The surface this binder covers is a patch of helices and strands, mixing hydrophobic and charged side chains, on a universal stress protein from Actinokineospora. The binder is an antibody Fv, and residues are numbered sequentially along each chain. All structures and binding effects here are computed predictions, not experimental findings.

Target: MKDGLAVIVVGVDGSQASLNAFAWSAGMARRENARLVLVYVEPLANPAYWTGVGVAGAREAAVAYVDELHLDGTRYLDPIGVPWEVVHISGDPARGIEAAAEQVGADCIVVGRSRHGRVTRNLISDAARPVVVVP

Starting design: VH: EVQLVQSGAEVKKPGESLKISCKGSGYLFRYRNIGWVRQMPGKGLEWMGIIEVRNSKTRYSPSFQGQVTISADKSISTAYLQWSSLKASDTAMYYCARAQPIGWIFDFWGQGTLVTVSS VL: DIVMTQSPDSLAVSLGERATINCKSSQSYLNNNNIKNNVAWYQQKPGQPPKLLIYWASFRASGVPDRFSGSGSGTDFTLTISSLQAEDVAVYYCQQSNRDSVTFGQGTKVEIK

A model of the two together, with the target as the first chain:
Amino acid sequence: MKDGLAVIVVGVDGSQASLNAFAWSAGMARRENARLVLVYVEPLANPAYWTGVGVAGAREAAVAYVDELHLDGTRYLDPIGVPWEVVHISGDPARGIEAAAEQVGADCIVVGRSRHGRVTRNLISDAARPVVVVP
Amino acid sequence: EVQLVQSGAEVKKPGESLKISCKGSGYLFRYRNIGWVRQMPGKGLEWMGIIEVRNSKTRYSPSFQGQVTISADKSISTAYLQWSSLKASDTAMYYCARAQPIGWIFDFWGQGTLVTVSS
Amino acid sequence: DIVMTQSPDSLAVSLGERATINCKSSQSYLNNNNIKNNVAWYQQKPGQPPKLLIYWASFRASGVPDRFSGSGSGTDFTLTISSLQAEDVAVYYCQQSNRDSVTFGQGTKVEIK
Repeated sequence: MKDGLAVIVVGVDGSQASLNAFAWSAGMARRENARLVLVYVEPLANPAYWTGVGVAGAREAAVAYVDELHLDGTRYLDPIGVPWEVVHISGDPARGIEAAAEQVGADCIVVGRSRHGRVTRNLISDAARPVVVVP
Repeated sequence: EVQLVQSGAEVKKPGESLKISCKGSGYLFRYRNIGWVRQMPGKGLEWMGIIEVRNSKTRYSPSFQGQVTISADKSISTAYLQWSSLKASDTAMYYCARAQPIGWIFDFWGQGTLVTVSS
Repeated sequence: DIVMTQSPDSLAVSLGERATINCKSSQSYLNNNNIKNNVAWYQQKPGQPPKLLIYWASFRASGVPDRFSGSGSGTDFTLTISSLQAEDVAVYYCQQSNRDSVTFGQGTKVEIK
């Protein structure tokens, strides 16, 4: 286990809970002099991805959200001196967040508490590093 | 819709200069990386280099260092691959491809630009 | 230099049967650069640009059918097509990067037997 935090992964999906996780992790990254990696996992289990009409709309929304994340990094993280990156991947949210954390060598994962808690439970049950759940 | 649209096919003679383009649309161009990949006729894929558009930082494959110049113009969402003096051995298909900042996985590819260099 | 070696160079498989492609990395000194499992697979059909199928060894790209899967770690990686379809006739490339460079395998041509 390393002393302190150098790399923090935060899972984001546009929900209020994930916005809370983003705000918490930005403050921690500033205090720890860490970089923040925003991970958005685009879900693949939606049947609309296979029909064409729904697939196009869902893809456009995902691209727009990733663009919004980049603007958020510029607007909110640049002024406080936190280095940041956005990672956009597809798949299961818990598996994707964990894989992104492995790729970047994250010291911890930060997520918001979801209504059903499935992503949170899956991250905790297979945790290879500290997981912070932000209410 | 994410798209990378490359400039059209080129027929050139040895010794001529060339600059081909790759225009990105449907996303914020400045926040993504653009790589260039060569495919010689009947051959496999060869990575040539990549530009981090946000900071204009380039990285080249050792095989292509000094052979080409990669650049981008953020104001028109366009990346470029440029030769100062073409050789017949530069005859190939050239692809641009968008990469994630981490891992350099190429998730969207341009249609390719065929460059033919012959006397 | 990092070398990615695919096997076999070509593969003929009956419709509905399983196709397996292997990719090995020479990986000298790569663990210093946290390059673990940063392997992608691409499909290239005749006259078309490559298309991303798999990234980070085992993650399926958006829109890619379930019959495509990736596995492996360290230096040995595998692409599997569980039930080959006619539209899967293509050349397949593995790719690895180490934050400084990108290397492609030589390609594997998959045909219908």

Each step edits the working design, the best so far, and is compared with it.

Does heavy-chain Thr58Ile/Asp107Glu with light-chain Ser101Thr weaken or strengthen predicted binding? It weakens it greatly. None of the original residues has a steady contact with the target, yet the variant cannot be placed with confidence. The contacts explain neither the loss nor which edit causes it.

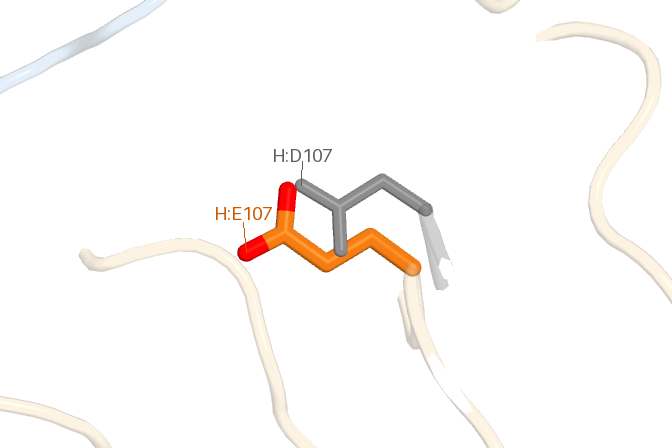
Heavy-chain Asp107Glu, with no target residue near enough to draw; close-ups show old side chains in gray, new ones in orange and target residues in blue. The close-ups each come from a single predicted structure, whose polar contacts are dashed; the discussion ignores those that don't recur across predictions.

If we make heavy-chain Leu28Ile, do we lose predicted affinity? Yes, it falls sharply. In CDR-H1, Leu28 rests against target Asp67 and Leu71 and makes a backbone hydrogen bond to Asp67. With isoleucine, no reliable pose emerges. It is similarly hydrophobic but branches closer to the backbone, so shape may matter here.

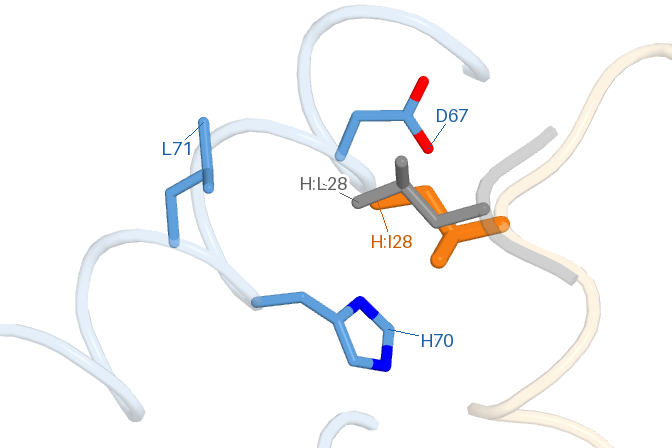
Heavy-chain Leu28Ile with target Asp67, His70 and Leu71.

Is light-chain Trp56Thr likely to harm binding? Yes, it is predicted to be very harmful. This CDR-L2 tryptophan spreads across target Val87, Ile89, Ala99, Ala100 and Gln103, and without it the pose is uncertain. A small, polar threonine probably cannot cover such a broad, mostly hydrophobic patch.

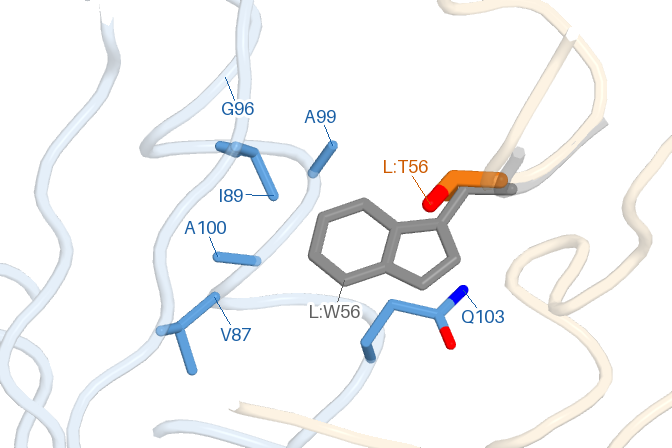
Light-chain Trp56Thr, laid onto the earlier pose, with target Val87, Ile89, Gly96, Ala99, Ala100 and Gln103.

Does light-chain Asn37His compromise recognition of the target? No, modelled recognition improves, and the edit joins the working design. Both asparagine and histidine only graze target Gln103 from CDR-L1, so the contacts do not explain the gain.

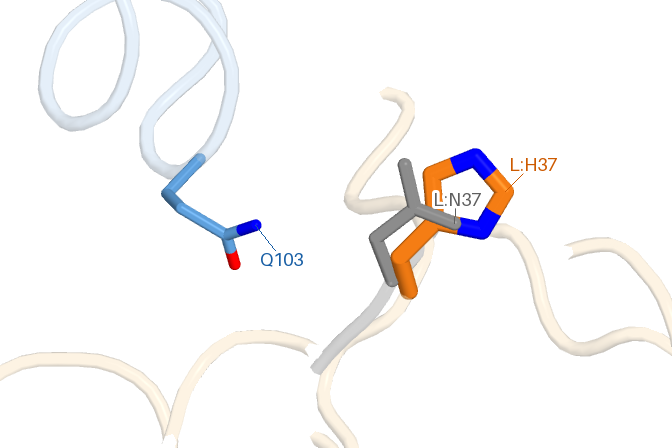
Light-chain Asn37His with target Gln103.

True or false: heavy-chain Leu28Tyr with light-chain Ser58Thr/Ser62Lys would boost predicted affinity. False; it goes far down, and the pose becomes doubtful. Beforehand, light-chain Ser58 hydrogen-bonds to target Arg95, and Ser62 lightly touches target Glu42, Arg59 and Ser90. A bulky tyrosine may fit poorly where leucine meets target Asp67 and Leu71, but no edit is isolated here.

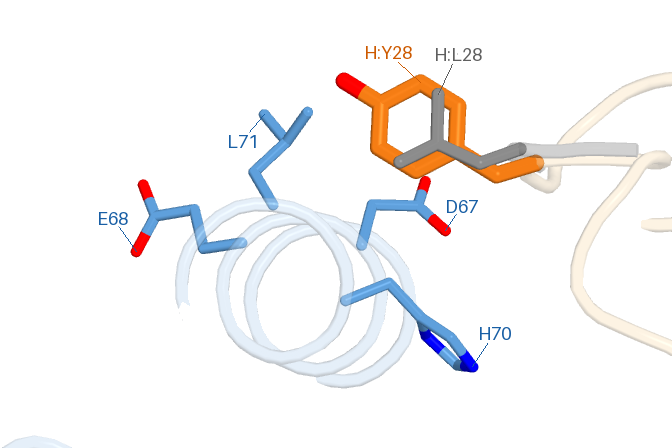
Heavy-chain Leu28Tyr with target Asp67, Glu68, His70 and Leu71.

Does the heavy-chain Pro101Ser variant improve binding to the target? No, it is predicted to be a large regression. Pro101, in CDR-H3, only brushes target Glu85 and Val86, and the serine variant has no dependable pose. Such light contacts explain little, though proline's rigidity may help shape the loop in this particular design.

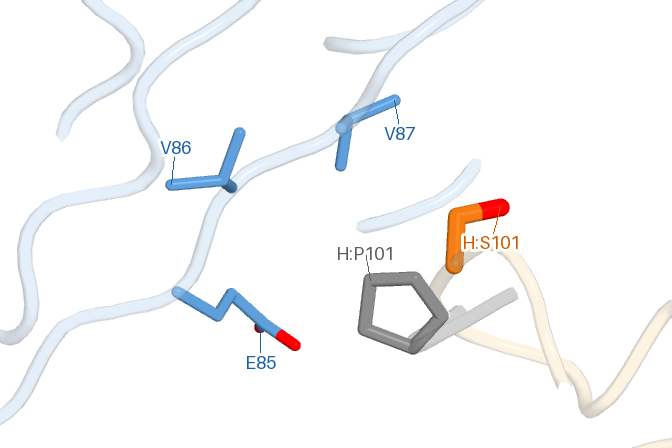
Heavy-chain Pro101Ser with target Glu85, Val86 and Val87.

Does heavy-chain Arg32Ser weaken or strengthen predicted binding? It strengthens it greatly, and the edit is carried forward. The CDR-H1 arginine makes only glancing contact with target His70, and serine makes no lasting contact at all. The benefit may come from removing a long, charged side chain that has no good partner.

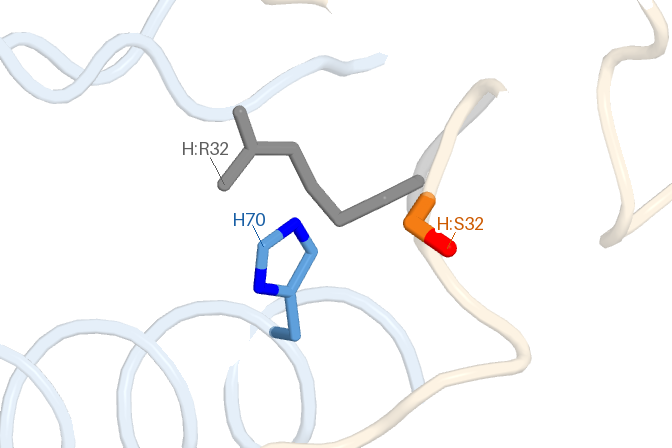
Heavy-chain Arg32Ser with target His70.

If we make heavy-chain Tyr31Phe, do we lose predicted affinity? No, it stays about level, and the working design is unchanged. Phenylalanine keeps the CDR-H1 ring against target His70 and Trp84 but gives up tyrosine's hydrogen bond to target Thr74. The hydroxyl therefore seems dispensable.

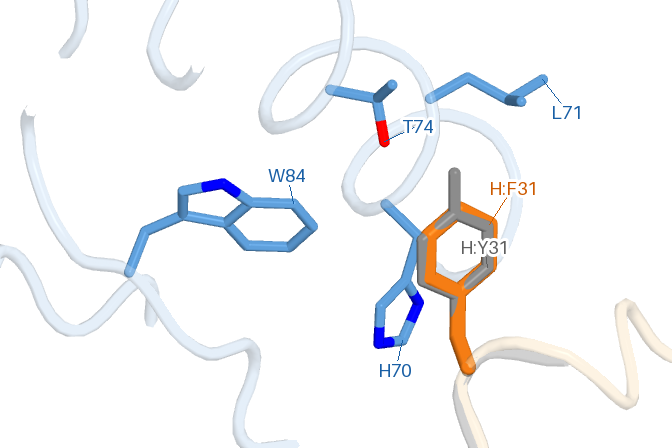
Heavy-chain Tyr31Phe with target His70, Leu71, Thr74 and Trp84.

Is light-chain Tyr55Arg likely to harm binding? No, it is predicted to be roughly neutral, and it is not adopted. At this framework position, arginine still lies against target Ile89 but loses tyrosine's hydrogen bond to the backbone of target Ser90. Elsewhere in the light chain, Trp56 picks up contact with target Val87, while Lys36 loses a salt bridge to target Glu102. Position 55 apparently does not need a ring.

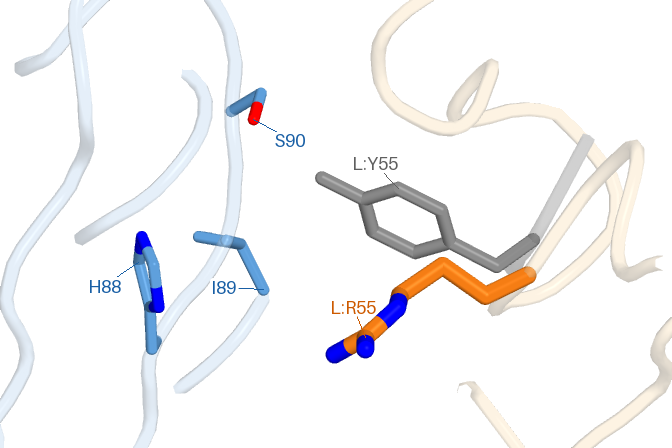
Light-chain Tyr55Arg with target His88, Ile89 and Ser90.

Does heavy-chain Gly26Ser/Leu28Tyr with light-chain Arg60Lys compromise recognition? Yes, modelled recognition is badly compromised, with no convincing pose. Gly26 and Arg60 only skim target Val63 and Leu44, respectively. Leu28, seated on target Asp67 and Leu71, has more to lose and is the likeliest suspect, although the other edits cannot be cleared.

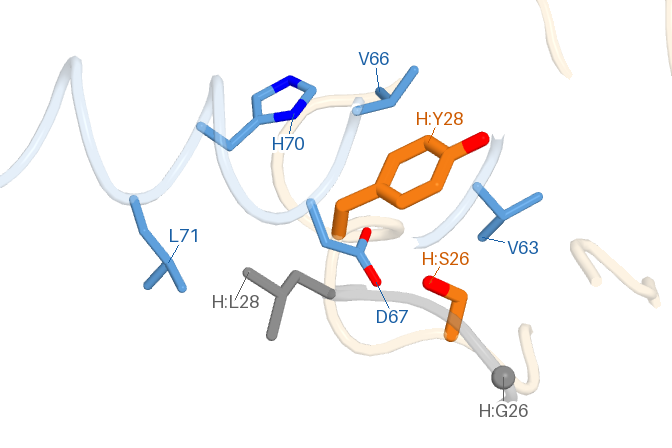
Heavy-chain Gly26Ser/Leu28Tyr with target Val63, Val66, Asp67, His70 and Leu71.

True or false: heavy-chain Ile102Leu would boost predicted affinity. False; it goes down. Both side chains reach from CDR-H3 to target Val87 and Val104. Since the partners are unchanged, a snugger fit for isoleucine's branching is only an inference.

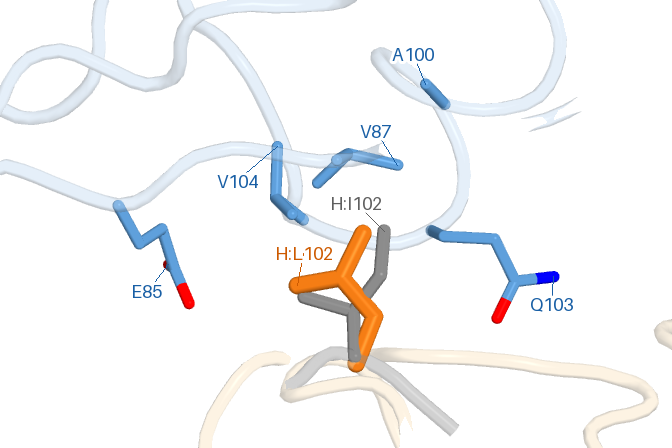
Heavy-chain Ile102Leu with target Glu85, Val87, Ala100, Gln103 and Val104.

Does the variant combining heavy-chain Tyr31Phe/Pro101Ser with light-chain Tyr55Gln improve binding? Yes, it is a predicted improvement, and all three edits enter the working design. Phe31 stays on target His70 and Trp84, without the bond to Thr74. Ser101 hydrogen-bonds to target Glu85, where proline simply rested. Gln55 gives up tyrosine's packing on target Ile89 and its bond to Ser90, keeping only faint contact with His88 and Ile89.

Heavy-chain Ile102 also gains contact with target Glu85, and light-chain Trp56 with target Val87, while light-chain Lys36 loses its salt bridge to target Glu102. No single edit can take the credit. Pro101Ser fared very poorly alone, before Arg32Ser was in place, so its effect seems to depend on the rest of the design.

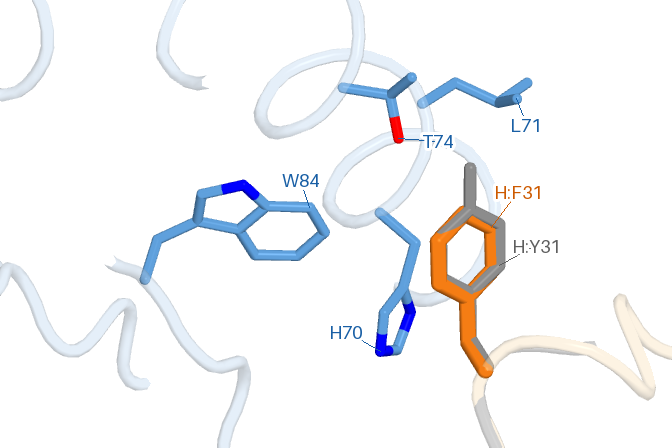
Heavy-chain Tyr31Phe with target His70, Leu71, Thr74 and Trp84.

Does light-chain Asn34Val weaken or strengthen predicted binding? Neither; it is about steady, and Asn34 stays. The CDR-L1 asparagine has no regular partner on the target, and valine just reaches target Glu102 and Gln103. A hydrophobic side chain probably has little to gain at this polar edge.

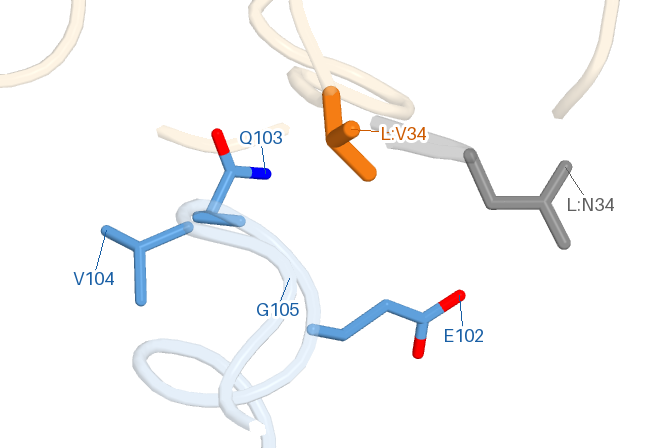
Light-chain Asn34Val, with the old binder laid onto the new pose, beside target Glu102, Gln103, Val104 and Gly105.

If we make heavy-chain Tyr27Ser/Phe31Asn/Gln100His, do we lose predicted affinity? Yes, it drops steeply, and the pose cannot be trusted. Tyr27 has only slight contact with target Val63 and Asp67, but Phe31 covers target His70 and Trp84, and Gln100 lies against target His88 and hydrogen-bonds to its backbone. Disturbing either of those last two sites could be costly, though the effects cannot be separated.

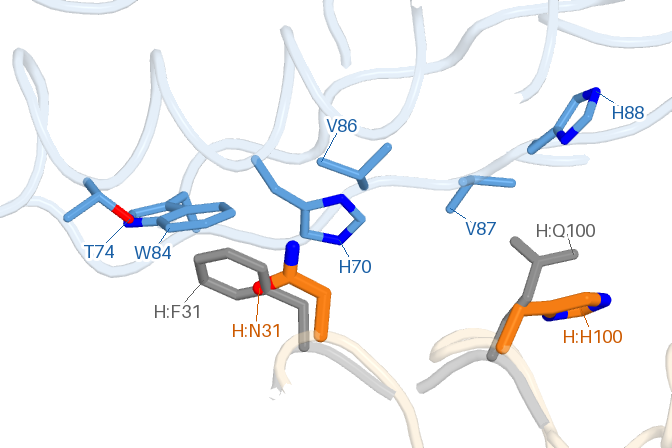
Heavy-chain Phe31Asn/Gln100His, laid onto the earlier pose, with target His70, Thr74, Trp84, Val86, Val87 and His88.

Is heavy-chain Leu28Asn/Phe31Tyr with light-chain Asn34Tyr likely to harm binding? Yes, severe harm is predicted, and no clear pose is found. Tyrosine and phenylalanine performed alike at position 31 earlier, and Asn34 has no steady contact to lose. Suspicion thus falls on swapping leucine for a polar residue beside target Leu71, though this step does not isolate that edit.

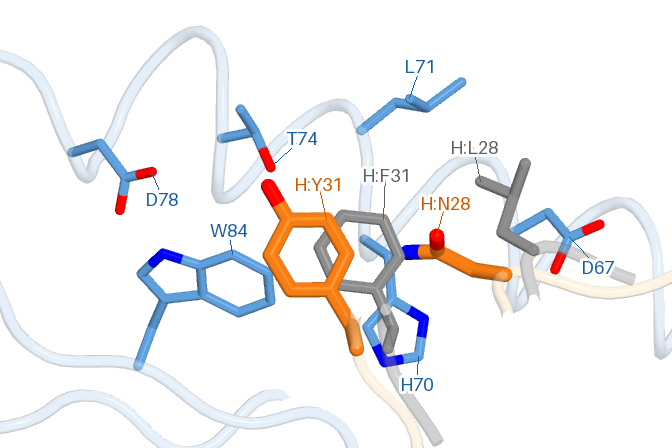
Heavy-chain Leu28Asn/Phe31Tyr, laid onto the earlier pose, with target Asp67, His70, Leu71, Thr74, Asp78 and Trp84.

Does heavy-chain Phe31Met compromise recognition? Yes, modelled recognition declines. Methionine still meets target His70 and Trp84, but heavy-chain Arg54 loses its salt bridge to target Asp78, and heavy-chain Gln100 its packing against target His88. A new salt bridge from light-chain Arg99 to target Glu85 does not make up the difference. A flat ring probably suits the two target rings better than a flexible chain does.

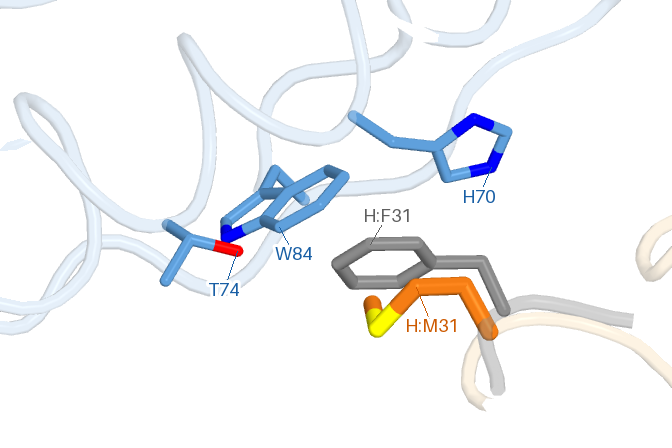
Heavy-chain Phe31Met with target His70, Thr74 and Trp84.

True or false: light-chain Ser62Lys would boost predicted affinity. False; it goes down. By now this CDR-L2 serine hydrogen-bonds to target Glu42 and makes a backbone hydrogen bond with target Ser90. Lysine lies against both and forms a salt bridge with Glu42, but also brings its positive charge close to target Arg59. In the heavy chain, Ser101 gains a hydrogen bond to the backbone of target Val86, while Gln100 and Ile102 lose packing on target His88 and Glu85. Repulsion and lost contacts may outweigh the new bonds.

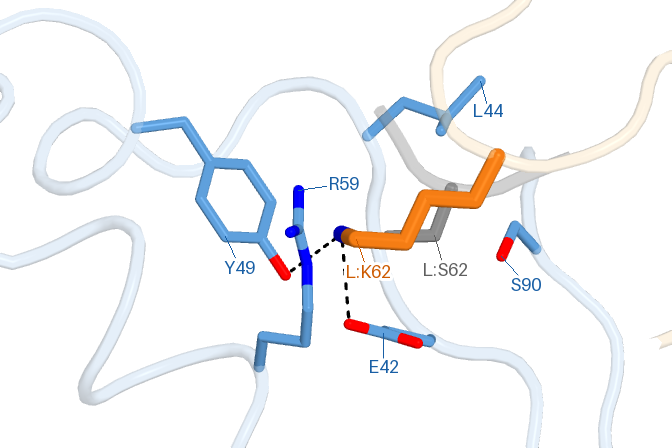
Light-chain Ser62Lys with target Glu42, Leu44, Tyr49, Arg59 and Ser90.

The best design overall carries heavy-chain Tyr31Phe/Arg32Ser/Pro101Ser and light-chain Asn37His/Tyr55Gln. It is predicted to bind far better than the starting design, with a confidently modelled interface.

Final design: VH: EVQLVQSGAEVKKPGESLKISCKGSGYLFRFSNIGWVRQMPGKGLEWMGIIEVRNSKTRYSPSFQGQVTISADKSISTAYLQWSSLKASDTAMYYCARAQSIGWIFDFWGQGTLVTVSS VL: DIVMTQSPDSLAVSLGERATINCKSSQSYLNNNNIKHNVAWYQQKPGQPPKLLIQWASFRASGVPDRFSGSGSGTDFTLTISSLQAEDVAVYYCQQSNRDSVTFGQGTKVEIK

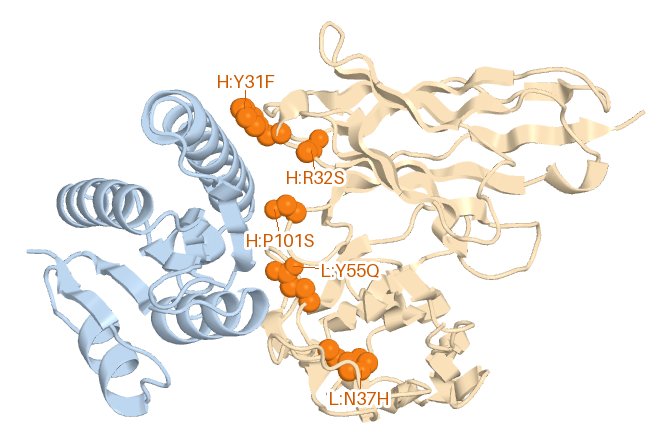
The whole final complex, with the target in pale blue, the binder in pale orange and the side chains that differ from the start as orange spheres.

Against this target, the predictions favor well-fitted hydrophobic side chains at four positions. In the heavy chain, these are leucine at 28 against target Asp67 and Leu71, an aromatic ring at 31 against target His70 and Trp84, and isoleucine at 102 against target Val87 and Val104. In the light chain, tryptophan at 56 covers the patch around target Ile89 and Ala99.

Polar contacts surround these: heavy-chain Arg54 with target Asp78, heavy-chain Gln100 with the target His88 backbone, and light-chain Ser62 with target Glu42. Heavy-chain Ser101 bonds to target Glu85, but is favored only in combination with other edits. Serine is preferred to arginine at heavy-chain 32, and histidine to asparagine at light-chain 37, while light-chain 34 and 55 allow some variety. The predictions argue against shrinking the tryptophan, putting lysine next to target Arg59, and treating leucine and isoleucine as interchangeable.